# Mutating a nanobody against a thioredoxin domain-containing protein

The target, a thioredoxin domain-containing protein from Panicoideae (possibly one domain of it): MQVVAHFGASWCVTSLSMNYKFEELAQTHPEVLFLYVDVDDLQSVSSKYGVKAMPTFFLIKNKEVVRKMVGANPDELKKLVDSSTDPFETQ

The starting nanobody, numbered sequentially along its chain: QVQLVESGGGLVQAEGSLRLSCLVSGDVDSLVNAGWYRQAPGKQREFVARINLDGTTRYADSVRGRFTISKDNSKKTLYLQMGSLQPEDTAVYYCRLNYTEPYWGQGTQVTVSS

In silico complex, binder last:
Amino acid sequence: MQVVAHFGASWCVTSLSMNYKFEELAQTHPEVLFLYVDVDDLQSVSSKYGVKAMPTFFLIKNKEVVRKMVGANPDELKKLVDSSTDPFETQ
Amino acid sequence: QVQLVESGGGLVQAEGSLRLSCLVSGDVDSLVNAGWYRQAPGKQREFVARINLDGTTRYADSVRGRFTISKDNSKKTLYLQMGSLQPEDTAVYYCRLNYTEPYWGQGTQVTVSS
């Protein structure tokens, strides 16, 4: 199971600016669960993942964080979600 | 531009030790999913060790108990402490970082003589 998690906040303009791309990628990747984590509402989760800047995105496979992105770049978010075939990622 | 540069390889006698380092440079704030792989002549590249975001580690069976992976996020450096080295550990060792996408170093040669 694959998850893409967006750590953001409703007051963070750069986090909000990524919503359209996050939703677009969710539509084109139905096998991936896309989750939003509000860092103010879920502070313990944000601390566990070491989130220090917003937005932060993680790709999670089988409960392991395998990729990370910090910042509001739609092309980089697409790269994070569009994993190249990589036999080493989950070994 | 993310770059990974391995160092610490060399020639060592059997039962000896080496410590490999991988310096990560570029726009990366943490070592999320980082590991070591190796490739001996005529063989496919194989997994050696990985350290996850939370610090948990995994090892190939062939190196468990002899090798220790670690990282220093403040120095953006990944390490592999190799002990009890044997000739079959001879290989080019590559560090790998999985950030927005996977990145590989160019490798460092480890040669273990009998």
């Amino acid at each position: 199971m694959q998850v893409v998690a967006h750590f953001g906040a409703s007051w963070c303009v750069t986090s909000l600016s990524m919503n359209y791309k996050f939703e677009e990628l969710a539509q084109t990747h139905p096998e991936v669960l896309f989750l939003y984590v509000d860092v103010d509402d879920l502070q313990s989760v944000s601390s566990k993942y070491g989130v220090k800047a917003m937005p932060t995105f993680f790709l999670i496979k089988n409960k392991e964080v395998v990729r990370k992105m910090v910042g509001a770049n739609p092309d980089e978010l697409k790269k994070l979600v569009d994993s190249s075939t990589d036999p080493f990622e989950t070994q | 531009q993310v770059q990974l540069v391995e160092s610490g390889g060399g020639l060592v006698q059997a039962e000896g030790s080496l410590r490999l380092s991988c310096l990560v440079s570029g726009d990366v704030d943490s070592l999320v999913n980082a590991g070591w792989y190796r490739q001996a002549p005529g063989k496919q590249r194989e997994f050696v060790a990985r350290i996850n975001l939370d610090g948990t580690t995994r090892y190939a069976d062939s190196v468990r108990g002899r090798f220790t992976i670690s990282k220093d996020n403040s120095k953006k450096t990944l390490y592999l402490q190799m002990g009890s080295l044997q000739p079959e550990d001879t290989a080019v060792y590559y560090c790998r970082l999985n950030y927005t996408e996977p990145y590989w170093g160019q490798g460092t040669q480890v040669t273990v003589s009998s």

All structures and binding changes here were predicted by computer, not measured in the lab.

Candidate 1 made D29P, S30A and R96Y in the starting nanobody, the first parent. In CDR1, D29 had formed a salt bridge and S30 a hydrogen bond with target K68. In CDR3, R96 had paired with target D86 and rested against target F88. The predicted binding outlook was strongly negative. No reliable complex emerged, possibly because three polar interactions were removed together.

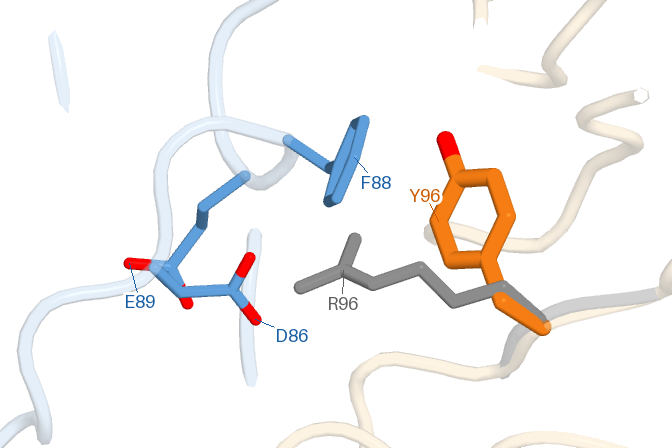
R96Y overlaid on the parent's pose near target D86, F88 and E89, with the old side chain gray, the new one orange and target residues blue. Here and below, any dashes link polar atoms that lie close in one sampled model; the description keeps to bonds found in a majority of the models.

Candidate 2 carried N98Y and E101Q in CDR3. N98 had hydrogen-bonded to target E89 and the backbone of target V66, while E101 had paired with K79 on a target helix. This binder was predicted to bind far more weakly than the parent. Its placement was uncertain. Tyrosine may have been too bulky for asparagine's place, and glutamine could not supply a salt bridge.

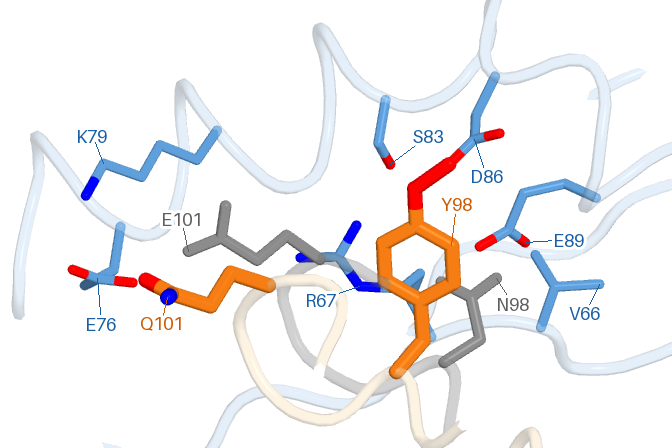
N98Y and E101Q near target V66, E76, K79 and E89.

Candidate 3 combined L53I in CDR2 with N98F and T100V. L53 had touched target V65, N98 had bonded to target V66 and E89, and T100 had bonded to target R67 and K68 while touching E76. The variant was expected to fall far short of the parent in binding. It found no dependable pose. Like candidate 2, it replaced a small hydrogen-bonding amide at position 98 with a ring, a plausible shared cause.

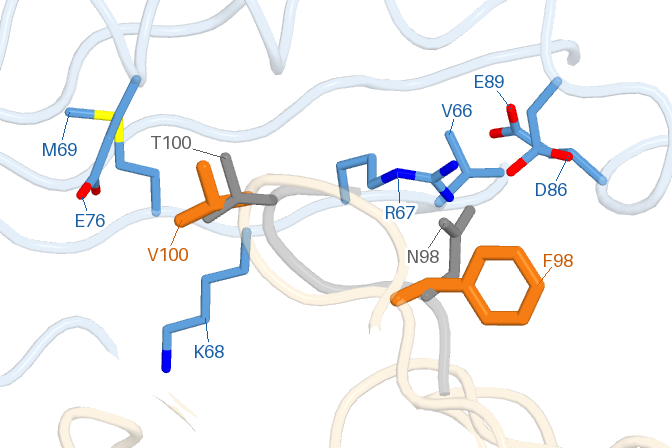
T100V and N98F near target V66, R67, K68 and E89.

Candidate 4 made R50A and N98E. R50, in CDR2, had formed a salt bridge with target E64 and bonded to the backbone of target Q91, while N98 had bonded to target V66 and E89. The computed outlook for binding was clearly much poorer, and the pose was unresolved. Removing a positive charge and adding a negative one probably suited this acidic part of the target badly.

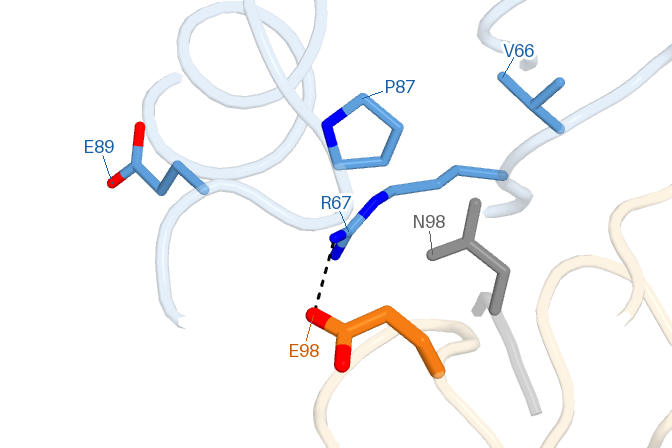
N98E near target V66, R67 and E89.

Candidate 5 introduced V32I, R50D and Y99D. V32, in CDR1, had lain against target V65, R67 and K68, and R50 had paired with target E64. Y99 had leaned on target K68 and shared a backbone hydrogen bond with it. Modelled binding was far weaker than the parent's. No trustworthy arrangement appeared. Aspartate at position 50 may have repelled target E64, though the other mutations could also have contributed.

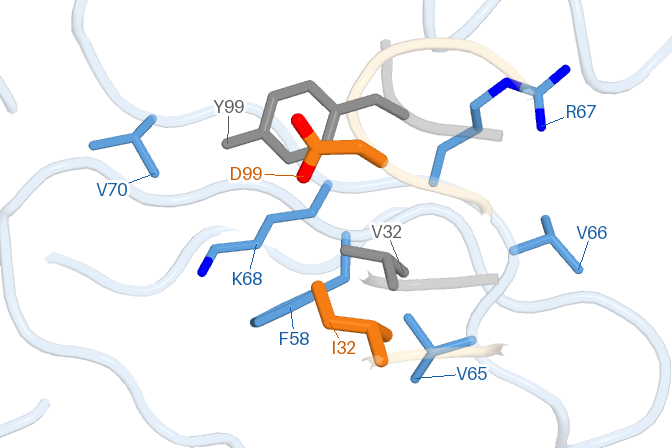
V32I and Y99D near target V65, R67 and K68.

Candidate 6 carried N33D, R50T and Y99L. N33, in CDR1, had touched target V66, R50 had engaged target E64 and Q91, and Y99 had lain along target K68. The variant was expected to trail the parent by a wide margin. Its docking was uncertain, perhaps because it again made the binder more negative opposite an acidic surface.

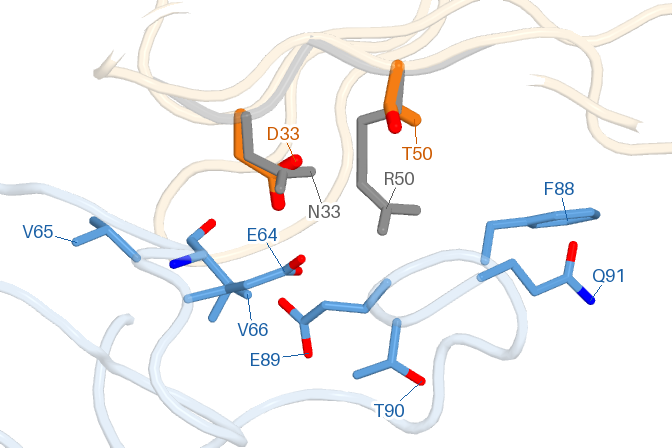
N33D and R50T overlaid on the parent's pose near target E64, V66 and E89.

Candidate 7 made R50Q and P102T. R50 had bonded to target E64 and Q91, whereas P102, in CDR3, had only grazed target R67 and D86. The predicted binding outlook was positive, and this design became the parent. Q50 kept a hydrogen bond to target E64, and T102 made one to target R67. Binder N98 also bonded to target R67, N33 reached the backbone of target V65, and L53 met target Y49. Framework Y37 and R45 lost contact with target F88. Threonine's hydroxyl, which proline lacks, may have helped offset the lost salt bridge, but neither mutation was tested alone.

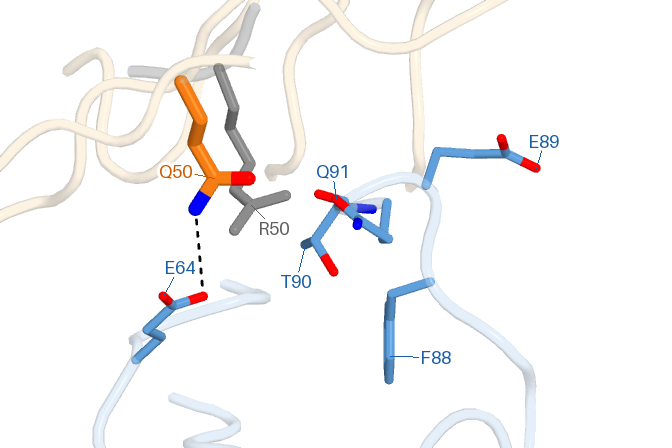
R50Q near target E64, F88 and Q91.

Candidate 8 combined the reversion Q50R with L53Y. Q50 had hydrogen-bonded to target E64, and L53 had touched target Y49 and V65. This binder was predicted to bind more weakly than the parent and was set aside. R50 regained its salt bridge, and Y53 bonded to target K68 and the Y49 backbone while contacting target F58 and V65. However, binder N33 lost its bond to target V65, and N98 its bond to target R67. Those losses may have outweighed the gains, though the contacts did not clearly explain the result.

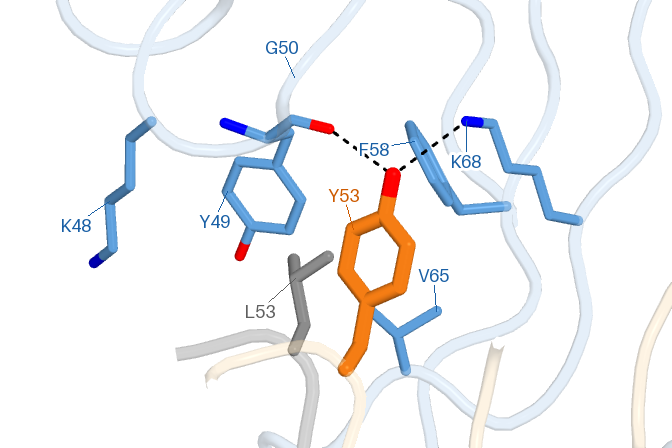
L53Y near target Y49, F58, V65 and K68.

Candidate 9 made V32L and E101A. V32 had rested on target V65 and K68, and in this parent E101 sat near the like-charged target E76. The variant was expected to bind much less well than the parent. The model could not place it reliably. Any relief of repulsion was apparently insufficient, and leucine may have crowded the target strand.

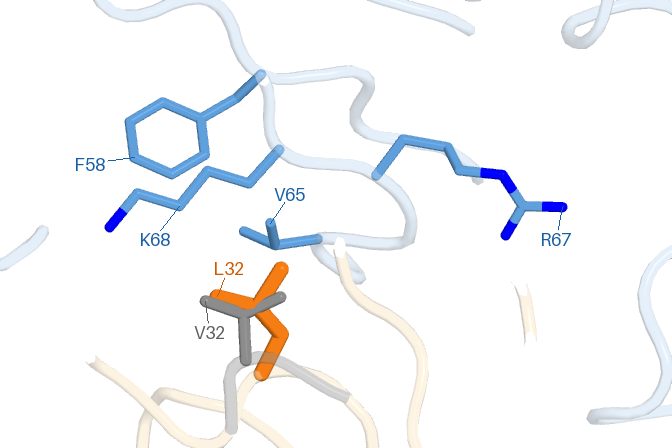
V32L near target F58, V65 and K68.

Candidate 10 carried N33G and E101Q. N33 had bonded to the backbone of target V65, and E101 had been close to target E76. Its binding outlook was computed to be strongly negative. No pose could be trusted. Glycine offered no side chain for that bond and may have loosened CDR1.

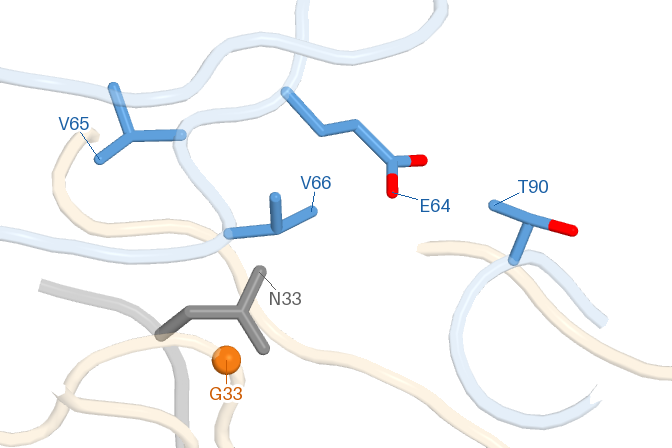
N33G near target E64, V65 and V66.

Candidate 11 introduced Y99F and E101R. Y99 had held target K68 through a backbone bond and side-chain contact, and E101 had neighbored target E76. Predicted binding was far weaker than the parent's. The complex was poorly defined. Phenylalanine kept the ring and arginine might have paired with target E76, so the parent's contacts offered little explanation.

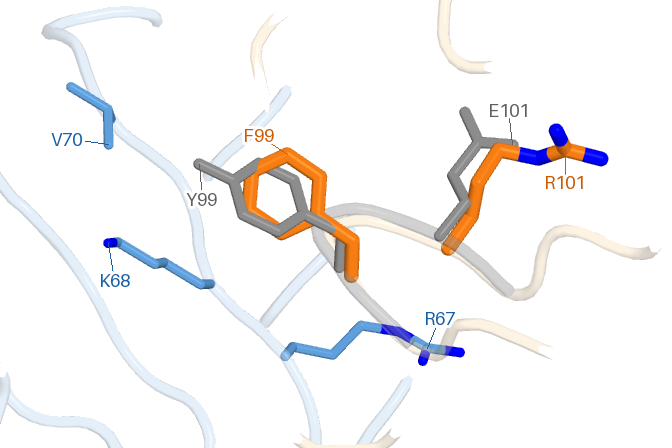
Y99F and E101R overlaid on the parent's pose near target R67, K68 and V70.

Candidate 12 made V32Q and N52P. V32 had contacted target V65 and K68, while N52, in CDR2, had touched target E64. The variant was expected to fall well below the parent in binding. It lacked a settled pose. Glutamine put a polar group at a nonpolar contact, and proline may have distorted CDR2.

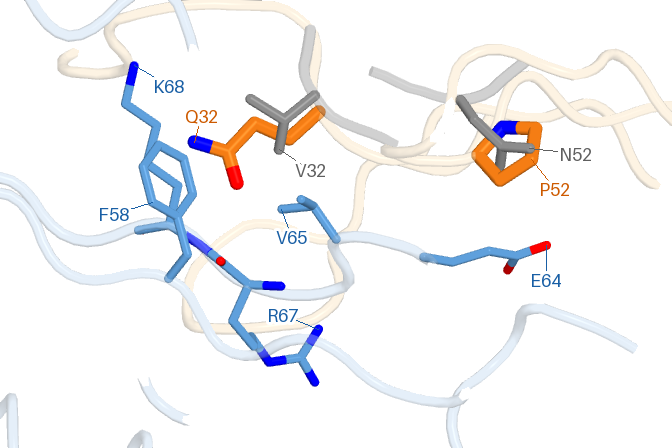
V32Q and N52P overlaid on the parent's pose near target E64, V65 and K68.

Candidate 13 carried Y99I and T100Q. Both original residues had formed backbone hydrogen bonds with target K68, which Y99 also leaned against. The modelled binding outlook was sharply negative, with no credible docking. Backbone bonds can survive a side-chain swap, so the mutations may instead have altered the loop shape that presented them.

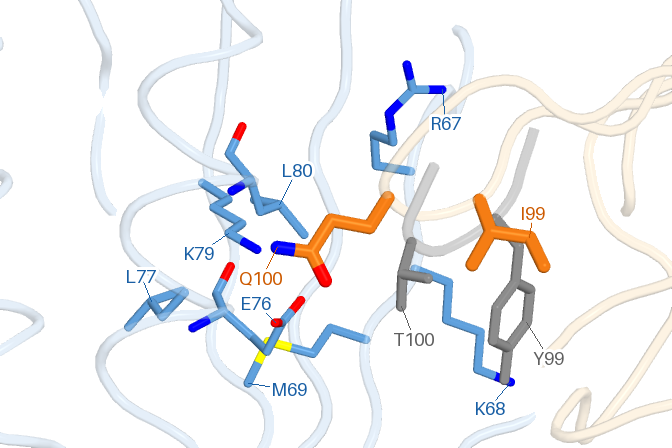
T100Q and Y99I overlaid on the parent's pose near target R67, K68, M69 and E76.

Candidate 14 combined R58Y in CDR2 with E101L. In this parent, R58 had formed a salt bridge with target E64, and E101 had sat near target E76. This binder was predicted to bind far more weakly than the parent. Its position was uncertain. The salt bridge was given up with no evident compensation, and the change at position 101 may also have mattered.

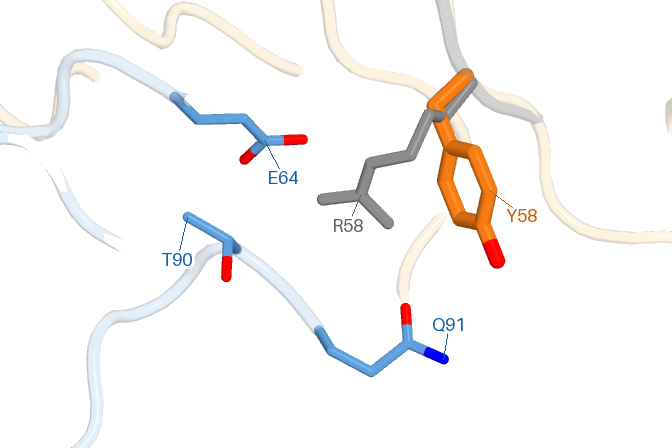
R58Y overlaid on the parent's pose near target E64, T90 and Q91.

Candidate 15 made D29E and Q50F. D29 had paired with target K68, and Q50 had bonded to target E64. The variant was expected to lag far behind the parent in binding. No reliable complex formed in the model. Glutamate preserved the charge with a longer reach, but phenylalanine could not hydrogen-bond to target E64, a possible cause.

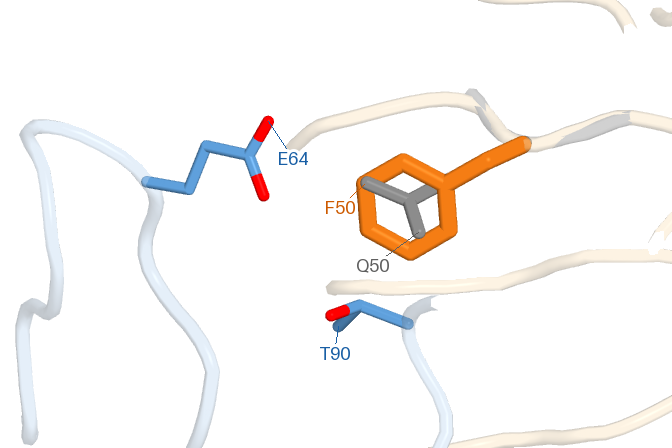
Q50F overlaid on the parent's pose near target E64 and T90.

Candidate 16 introduced D29Y and V32L. D29 had formed a salt bridge with target K68, and V32 had touched target V65 and K68. The predicted binding outlook was strongly negative, and the pose remained unresolved. Losing the charge and enlarging both side chains may have disrupted the fit around that lysine.

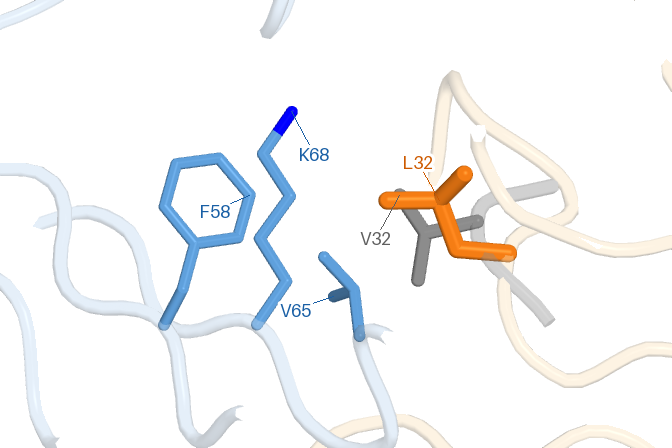
V32L overlaid on the parent's pose near target F58, V65 and K68.

Candidate 17 carried L53Y, D54F and R58T, all in CDR2. L53 had touched target Y49 and V65, D54 had made no consistent contact, and R58 had paired with target E64. This binder was predicted to bind more strongly than the parent and replaced it. Y53 lay against target Y49, F58, V65 and K68, bonding to K68 and the Y49 backbone. F54 covered target K48, Y49 and V65, while T58 and framework F47 met target Q91. Binder N33 and Q50 lost their hydrogen bonds. The two rings probably buried more of the largely hydrophobic patch between the target's helix and strands. L53Y had also appeared in candidate 8, so its value seemed to depend on the accompanying mutations.

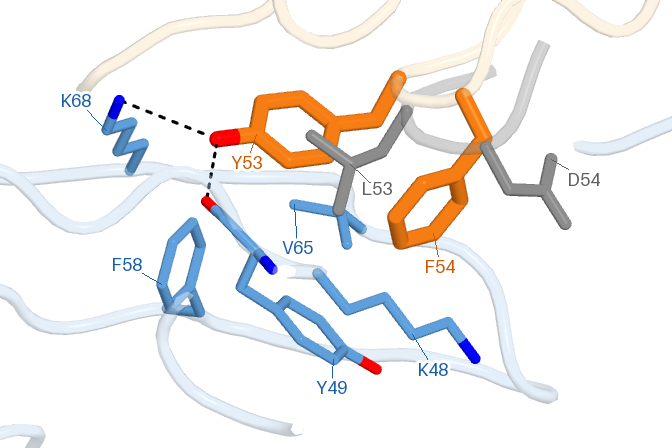
L53Y and D54F near target K48, Y49, F58, V65 and K68.

Candidate 18 made N33L and Q50R. By now, N33 had only brushed target E64 and V65, and Q50 had rested against target Q91. The variant was expected to far surpass the parent in binding, and it became the new parent. L33 contacted target V66, F88 and E89. R50 paired with target E64, bonded to the backbone of target F88 and E89, and touched target F88 and Q91. Framework Y37 and F47 also met target F88, although binder R96 came near the like-charged target R67. Leucine probably completed a hydrophobic cluster while arginine held the acidic residue and backbone beside it. Since Q50R had also appeared in candidate 8, the surrounding residues likely mattered.

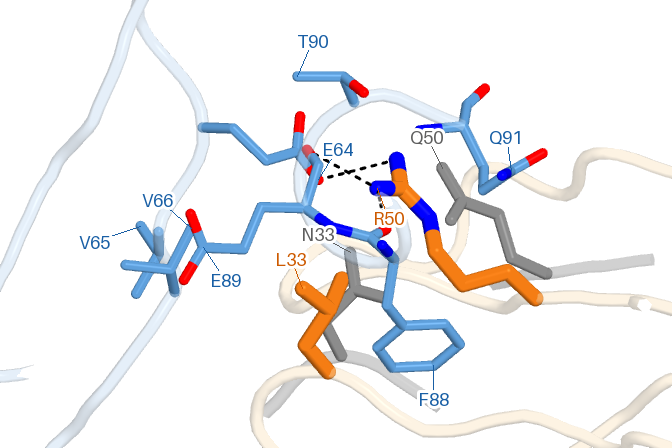
Q50R and N33L near target E64, V66, F88, E89 and Q91.

Candidate 19 combined A34Q in CDR1 with R50H. A34 had made only faint contact with target F88, whereas R50 had engaged target E64, F88, E89 and Q91. The computed binding outlook was strongly negative, so the parent was kept. Neither new residue held a consistent contact, and binder L33 lost target V66, F88 and E89. Histidine, shorter and mostly neutral, probably could not sustain arginine's network, and glutamine may have crowded the site.

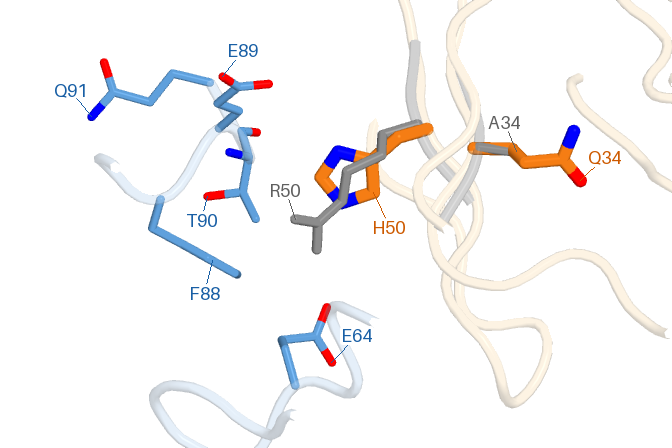
R50H and A34Q near target E64, F88, E89 and Q91.

The best design was candidate 18, with a confidently modelled interface and predicted binding far stronger than the starting nanobody's. It carried N33L, L53Y, D54F, R58T and P102T, with arginine restored at position 50.

Its sequence: QVQLVESGGGLVQAEGSLRLSCLVSGDVDSLVLAGWYRQAPGKQREFVARINYFGTTTYADSVRGRFTISKDNSKKTLYLQMGSLQPEDTAVYYCRLNYTETYWGQGTQVTVSS

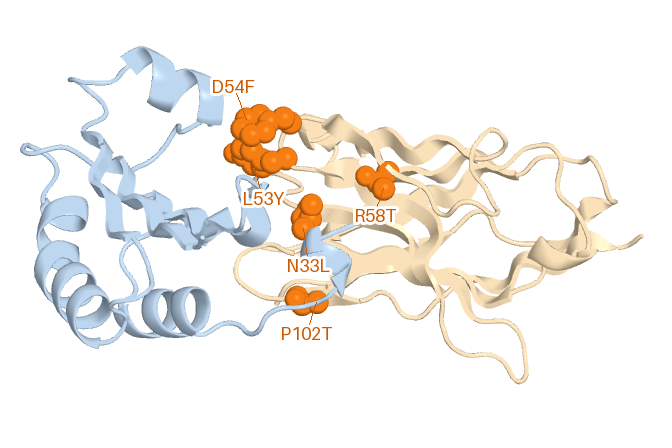
The final complex, with the target pale blue, the binder pale orange and side chains that differ from the start shown as orange spheres.

The predictions favored a binder that gripped the target strand from E64 to K68. Binder N98, Y99 and T100 bonded to its backbone, and a small hydroxyl side chain at 102 reached target R67. Acidic D29, polar S30 and compact, nonpolar V32 gathered around target K68.

On either side, the predictions favored hydrophobic cover. Aromatic residues at binder positions 53 and 54 suited the patch around target Y49 and V65, while leucine at 33 joined framework Y37 and F47 around target F88. Position 50 did best with a long hydrogen-bond donor near target E64, ultimately arginine, with glutamine workable earlier. Binder N52 also bonded to target E64, T58 to target Q91, and R96 paired with target D86.

The predictions disfavored designs with short, acidic or aromatic residues at binder position 50, rings or an acid at 98, larger residues at 32, or replacements at 29, 99, 100 or 101, even though E101 sat near a like charge. Every candidate changed several residues, so these preferences were inferred from combinations and may not hold for each mutation alone.